Student: The target is a bacterial tail fiber assembly protein: MNLKSYLHDRAPHFDESEIAPIHLADLNGRHYYSFAEDVTPPSGGKAVGEDELGDVLSNSQLIRQIKEEAGRRITNIAPVWKQQNALADLYLLGGRSDLTDDEQETLTKAQALLTEISRLRSRSDAIEASFLEGVAVDYITDIAWEDEDA

The starting minibinder is: SLFDMSEEELEEFAEELRRETGASDAEAEWFKDAYRVFRSSGLSPRRSAALAAIVAAELRRIDRKRRR

The two are predicted to dock like this:
């Protein structure tokens, strides 16, 4: 079988040479691997059923890496404390009609920041969904994170 | 279904993947090989395509890391 899972305490060590398996996910105390067709998987592995794959794919190492890349890009735009301040500014200033020019500028900047963060999160969701449809996206490139024209 | 691909459709899909995403010739071949293996193992077309995309992308990542 090409797909195997192993208990964490019994996960085999794979040689760094030429025939390492693809590490798909760590989920529910098990490590999931895809082995090349000509490789005999180490003993103690359990076959991975079709019914498990939804969770395995949603929790895959690749999906995690895509989410982490989005987080890095969001943090590069603004550190967490600036994101928190923008949310507070939106809460305190939003919906009021009596803002000073300075308060309006503050609100406009907060809205712009939060809109860009939301765009990056939506882009991450789209890239993740593409993999579930069998379409790989090279998510480390800037092009992957640009808006697509409607 | 869109994921139940004949050999001809698989070739067209992999070629489109190369053009649209900038995938290398190697990445396209890895996808096709993985898809065939997963299908022959009895996995559904949809799951086979998703797994094949993940495997091909992970092989690309490993290949880039070994090149620097």
């Amino acid at each position: 079988m090409n797909l195997k899972s192993y208990l964490h305490d019994r996960a085999p060590h794979f040689d760094e040479s030429e025939i390492a398996p693809i590490h798909l996910a760590d989920l529910n105390g098990r490590h999931y691997y895809s082995f090349a067709e000509d490789v005999t998987p180490p003993s103690g592995g359990k076959a991975v059923g079709e019914d498990e794959l939804g969770d395995v794919l949603s929790n895959s190492q690749l999906i995690r890496q895509i989410k982490e890349e989005a987080g890095r890009r969001i943090t590069n735009i603004a550190p967490v404390w600036k994101q928190q301040n923008a949310l507070a500014d939106l809460y305190l200033l939003g919906g009021r009609s009596d803002l000073t020019d300075d308060e309006q500028e503050t609100l406009t900047k907060a809205q712009a920041l939060l809109t860009e963060i939301s765009r990056l999160r939506s882009r991450s969701d789209a890239i993740e969904a593409s993999f579930l449809e069998g379409v790989a996206v090279d998510y480390i490139t800037d092009i992957a994170w640009e808006d697509e024209d409607a | 279904s869109l994921f139940d691909m004949s050999e001809e459709e698989l070739e067209e899909f992999a070629e489109e993947l190369r053009r649209e995403t900038g995938a290398s010739d190697a990445e396209a071949e890895w996808f096709k090989d993985a898809y065939r293996v997963f299908r022959s193992s009895g996995l559904s077309p949809r799951r086979s395509a998703a797994l094949a995309a993940i495997v091909a992308a992970e092989l690309r990542r490993i290949d880039r890391k070994r090149r620097r």

Tutor: All structures and binding effects here are computed predictions, not measurements.

Student: Is the Glu58→Phe candidate predicted to be a poorer binder than the starting design?

Tutor: Yes, a far poorer one. Glu58, in the binder's third helix, rests against target Ile22. With Phe there, no reliable bound arrangement emerges. The rigid ring may not fit where a flexible chain did, but there are no new contacts to confirm that.

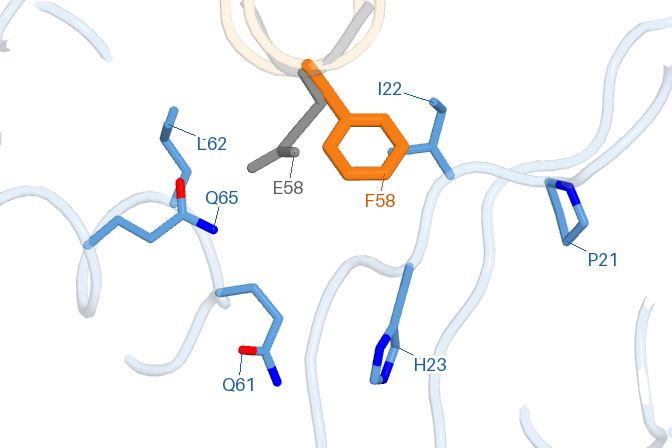
Glu58→Phe, overlaid on the earlier design's pose near target Ile22 and Leu62, with the old side chain gray, the new one orange and target residues blue. Each close-up shows one of several predicted models, with close polar atoms joined by dashes; the discussion ignores those that don't recur across predictions.

Student: Is Ala49→Val predicted to bind the target more strongly?

Tutor: No, it appears to bind much more weakly. Ala49, in the same helix, only grazes target Gly134, and the Val candidate cannot be placed on the target with confidence. Perhaps a branched side chain crowds that loop or strains the helix. We keep the starting design.

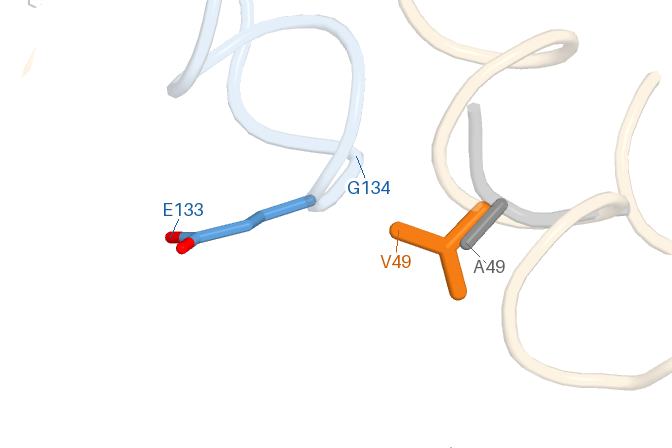
Ala49→Val, overlaid on the earlier design's pose beside target Glu133 and Gly134.

Student: What is the expected binding outcome of Val37→Glu + Ala57→Met + Arg61→Gln?

Tutor: Probably much improved binding, so this becomes the working design. In the second helix, Val37 lay against the target's own Glu37. The new Glu keeps that contact despite the like charges, touches target Met1 and hydrogen-bonds to its backbone. In the third helix, Met57 retains Ala's contacts with target Leu62 and Phe131 and reaches Asp138 too. Gln61, like Arg, hardly meets the target. Fuller packing and the new bond may both help, but the credit cannot be divided.

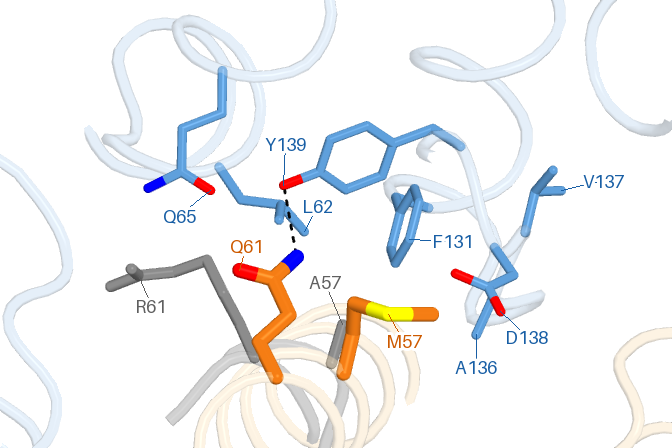
Ala57→Met and Arg61→Gln, with target Leu62, Phe131, Asp138 and Tyr139.

Student: Does Arg47→Gln make the modelled association less stable?

Tutor: Yes, it becomes less stable. Arg47, early in the third helix, lies against target Glu50 and Leu53. Gln keeps only Leu53, and binder Ser44 loses a hydrogen bond to Glu50. A long, positive side chain seems suited to this partly acidic, partly oily patch, so Arg stays.

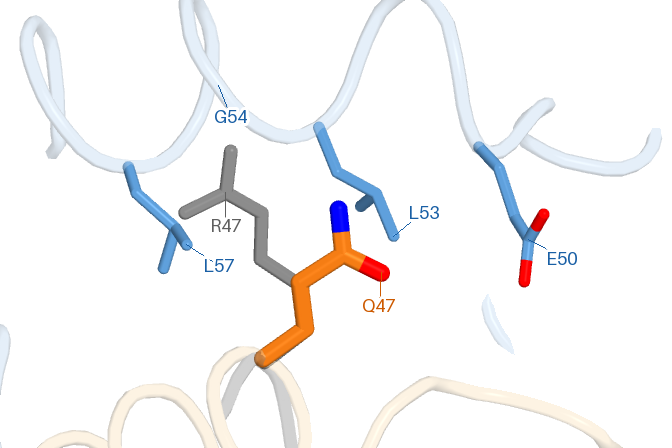
Arg47→Gln, with target Glu50 and Leu53.

Student: Tell me whether Phe13→Arg affects predicted binding.

Tutor: It seems to: binding improves. Phe13, in the first helix, leaned on target Gly134, whereas Arg hydrogen-bonds to that residue's backbone. Binder Ile54 also picks up target Phe131. An exposed loop backbone plausibly favors a hydrogen-bond donor over a plain ring. Arg13 joins the working design.

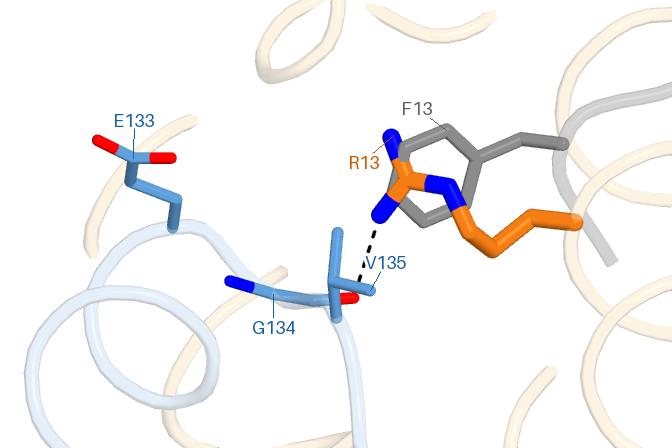
Phe13→Arg, with target Glu133, Gly134 and Val135.

Student: Is the Phe31→Tyr candidate a poorer binder than the working design?

Tutor: No, it is predicted to be equivalent. Phe31, in the second helix, just brushes target Gly134, and Tyr adds a hydrogen bond to that backbone. The bond may only repay the cost of displacing water. We keep Phe.

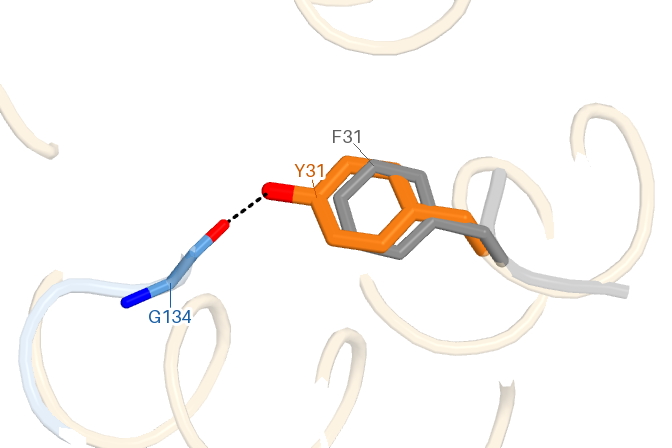
Phe31→Tyr, beside target Gly134.

Student: Is Phe31→Ser + Ala34→Gln + Phe38→Ile predicted to bind more strongly?

Tutor: No, it appears to bind far more weakly and is set aside. All three sit in the second helix. Ser31 hydrogen-bonds to the backbone of target Ala136, while Gln34, like Ala, scarcely reaches target Met1. Phe38 covered target Met1 and Leu3, but Ile holds only Met1, and binder Glu37 loses its bond there. Removing two rings may undermine both the interface and the binder's core, though no single edit can be blamed.

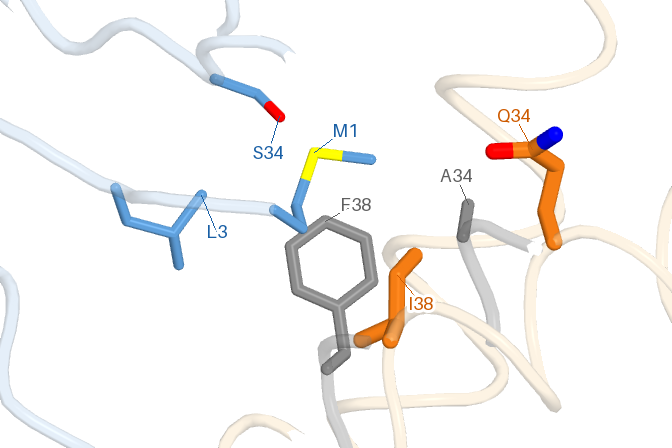
Phe38→Ile and Ala34→Gln, with target Met1, Leu3 and Ser34.

Student: What is the expected outcome of Gln61→Met?

Tutor: Probably unchanged binding. Gln61 skims target Gln65 and the loop from Asp138 to Ile140. Met settles against Ile140, but binder Met57 leaves target Leu62, so the changes may cancel. Gln stays.

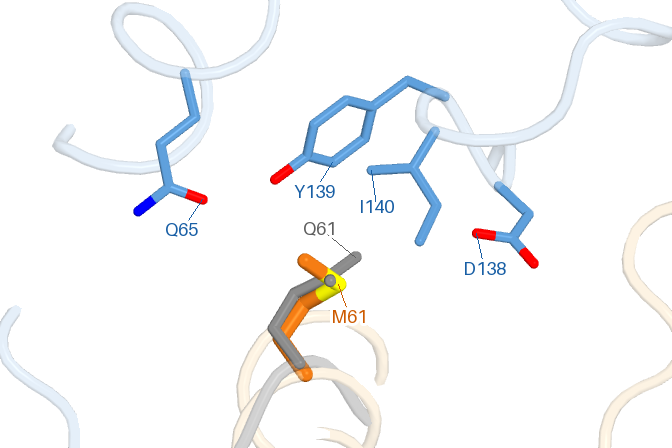
Gln61→Met, with target Gln65, Asp138, Tyr139 and Ile140.

Student: Does Arg13→Tyr + Arg47→Phe + Gln61→Arg make the association less stable?

Tutor: Yes, much less stable in the prediction, so none is kept. Tyr13 preserves the bond to target Gly134, Phe47 extends from target Glu50 and Leu53 to Gly54 and Leu57, and Arg61 hydrogen-bonds to target Gln65 and Tyr139. However, binder Ile54 loses target Phe131 and Met57 loses Leu62. That looser packing, or the missing positive charge near Glu50, might outweigh the gains.

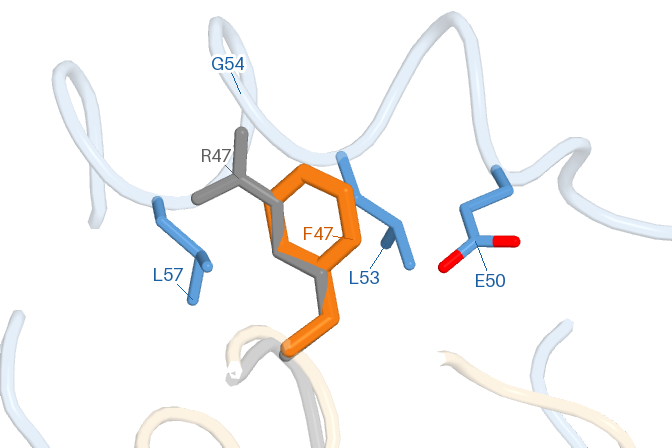
Arg47→Phe, with target Glu50, Leu53, Gly54 and Leu57.

Student: Tell me whether Phe3→Ile affects predicted binding.

Tutor: It doesn't appear to. Phe3, in the binder's opening loop, touches target Glu133, while Ile makes no lasting contact. Binder Arg46 forms a salt bridge with Glu133 instead. The ring's contact seems dispensable, but the working design stays as it is.

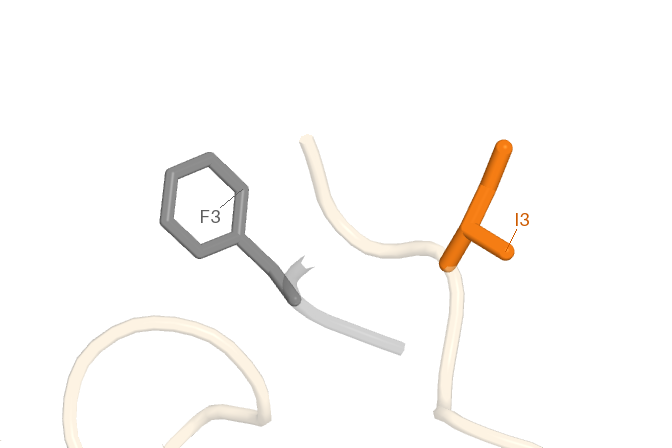
Phe3→Ile, with the old binder overlaid on the new pose and no target residue near enough to draw.

Student: Is Arg47→Glu + Leu59→Met + Arg60→Tyr predicted to give a poorer binder?

Tutor: Yes, far poorer, and we drop it. Glu47 puts a negative charge beside target Glu50, and binder Ser44 loses both its hydrogen bonds to that residue. Further along the third helix, Met59 touches target Ile22 as Leu did, and Tyr60 replaces a salt bridge to target Asp138 with a hydrogen bond. Losing positive charge at two acidic sites is a likely explanation, though the edits are not separated.

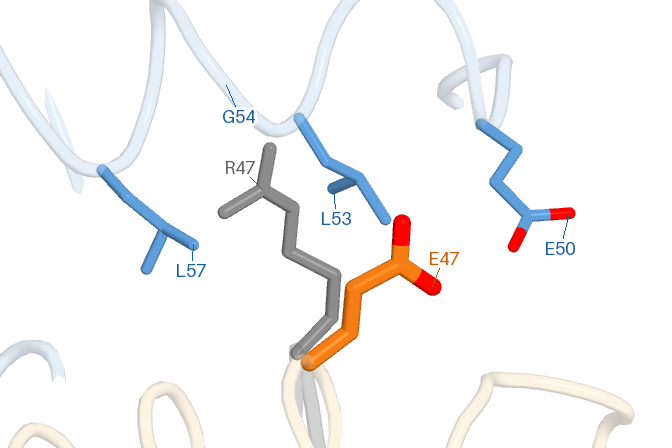
Arg47→Glu, with target Glu50 and Leu53.

Student: Is Leu17→Ala + Leu51→Val + Ala53→Ile predicted to bind more strongly?

Tutor: No, it appears to bind much more weakly and goes no further. Position 17, in the first helix, is marginal to target Ala136 either way. In the third helix, Val51 keeps target Leu57 but trades Leu24 for Leu3. Ile53 adds target Phe131 to Ala's contacts with Gly134 and Ala136, while binder Ile54 loses Phe131 and Arg60 loses its salt bridge. Bulk at 53 may push the target loop away, or the shortened leucines may leave gaps.

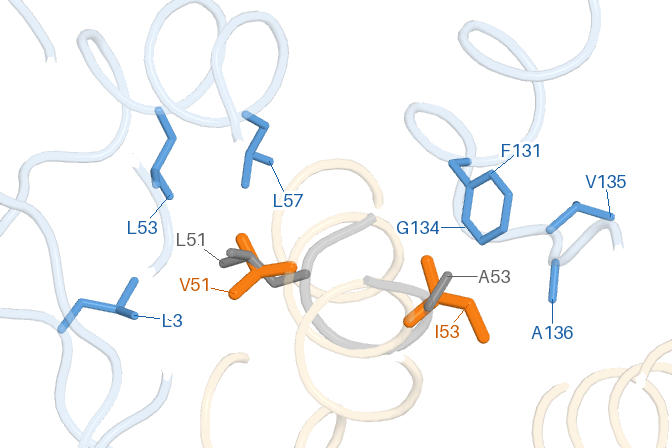
Ala53→Ile and Leu51→Val, with target Leu3, Leu57, Phe131, Gly134 and Ala136.

Student: What is the expected outcome of Glu37→Tyr in the binder?

Tutor: Probably diminished binding, so Glu stays. Tyr escapes the like charge of target Glu37 and lies against target Met1, but gives up the backbone hydrogen bond. Binder Ser44 and Arg47 also lose their hold on target Glu50, suggesting that the large ring shifts how the binder sits.

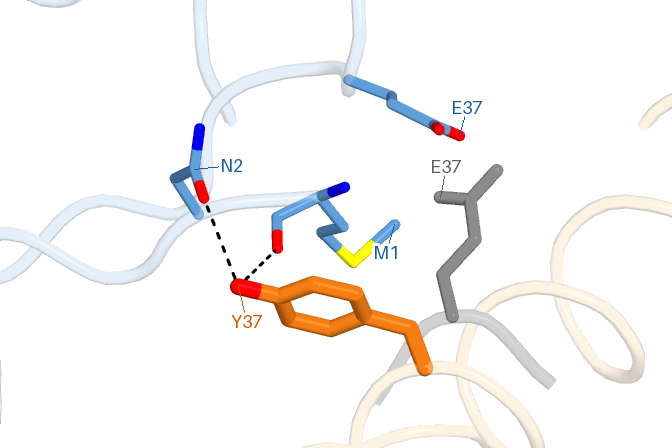
Binder Glu37→Tyr, with target Met1, Asn2 and Glu37.

Student: Does Glu37→Asn make the modelled association less stable?

Tutor: No, stability is about the same. Asn also gives up the bond to target Met1, but hydrogen-bonds to target Glu37 instead. A modest polar side chain with either partner seems sufficient. We keep Glu.

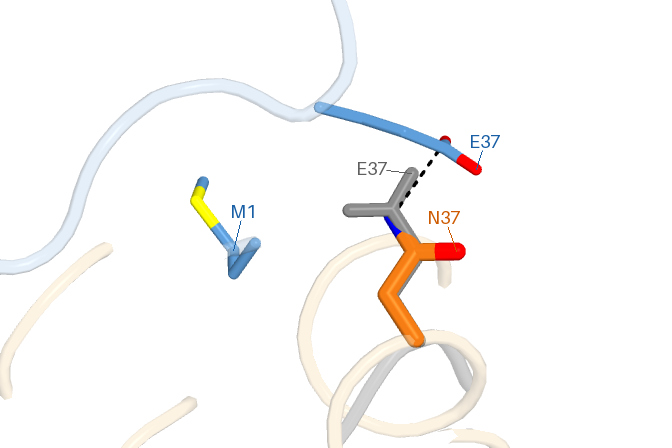
Binder Glu37→Asn, with target Met1 and Glu37.

Student: Tell me whether Gln61→Arg alone affects predicted binding.

Tutor: It seems to: binding weakens, so Gln remains. Where Gln lightly touched the target, Arg finds no steady partner, and binder Ile54 and Met57 lose target Phe131 and Leu62 respectively. Both losses also occurred in the earlier three-edit candidate containing Arg61, so Arg may unsettle this helix's packing.

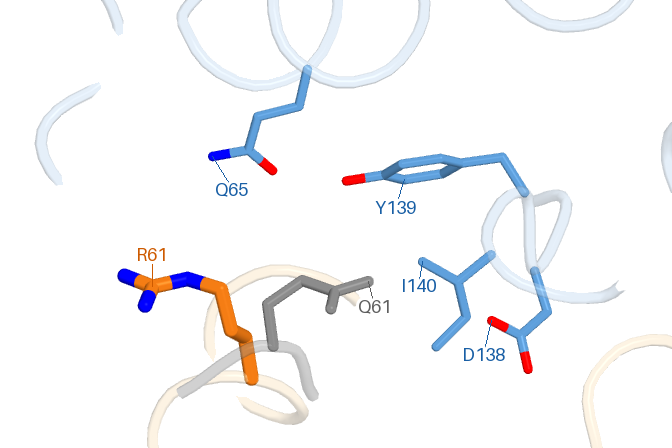
Gln61→Arg, with target Gln65, Asp138, Tyr139 and Ile140.

Student: Is the Val55→Ile candidate a poorer binder than the working design?

Tutor: No, it is predicted to be a better one, and we keep it. Val55, midway along the third helix, falls almost short of target Met1, Ile22 and Ser34. Ile sits firmly against Met1, Ile22 and Leu24, while binder Leu51 gains target Leu3 and Ile54 gains Leu57. One extra carbon appears to fill a hydrophobic gap.

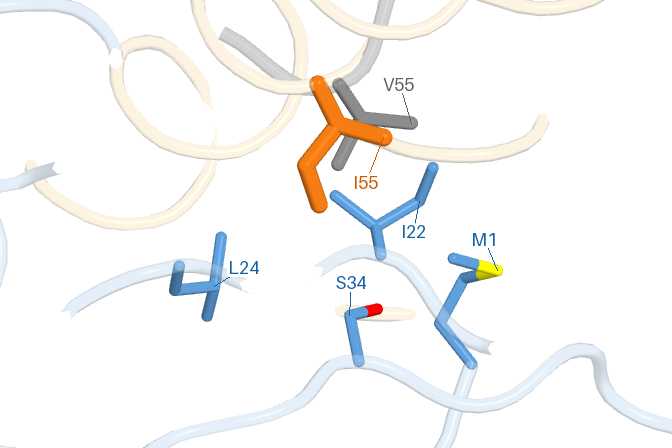
Val55→Ile, with target Met1, Ile22, Leu24 and Ser34.

Student: Which design is best overall?

Tutor: The one carrying Phe13→Arg + Val37→Glu + Val55→Ile + Ala57→Met + Arg61→Gln. It is predicted to bind far better than the start, with a confidently modelled interface.

Its sequence is: SLFDMSEEELEERAEELRRETGASDAEAEWFKDAYREFRSSGLSPRRSAALAAIIAMELRQIDRKRRR

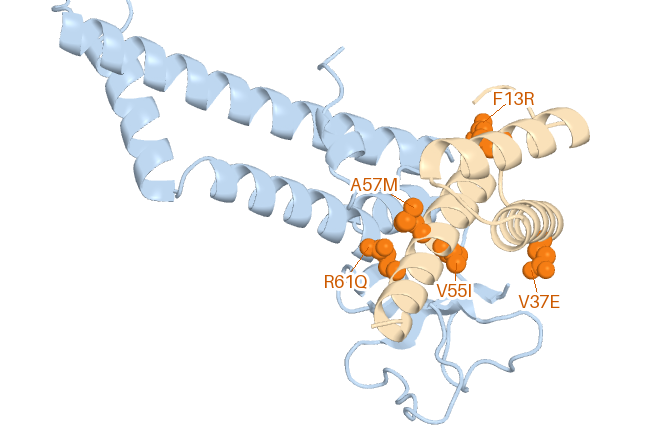
The whole final complex, with the target pale blue, the binder pale orange and side chains that differ from the start as orange spheres.

Student: So what does this target want from a binder?

Tutor: The predictions favor a third helix with a well-fitted hydrophobic face. Binder Leu51, Ile54, Ile55 and Met57 together cover target Met1, Leu3, Ile22, Leu24, Leu53, Leu57, Leu62 and Phe131, with binder Phe38 also covering Met1 and Leu3.

Around that face, they favor polar partners: binder Ser44 and Arg47 at target Glu50, Arg60 and Arg64 at target Asp138, and Arg13 at the backbone around target Gly134. Binder position 37 accepts Glu or Asn, and 61 accepts Gln or Met.

They disfavor Val at binder position 49, Phe at 58, Tyr at 37, Gln at 47 and Arg at 61. Less certainly, since these edits came in groups, they argue against enlarging Ala53, shrinking Phe38 or Leu51, and placing a negative charge beside target Glu50. An added contact does not guarantee better predicted binding, so check what the rest of the interface gives up for it.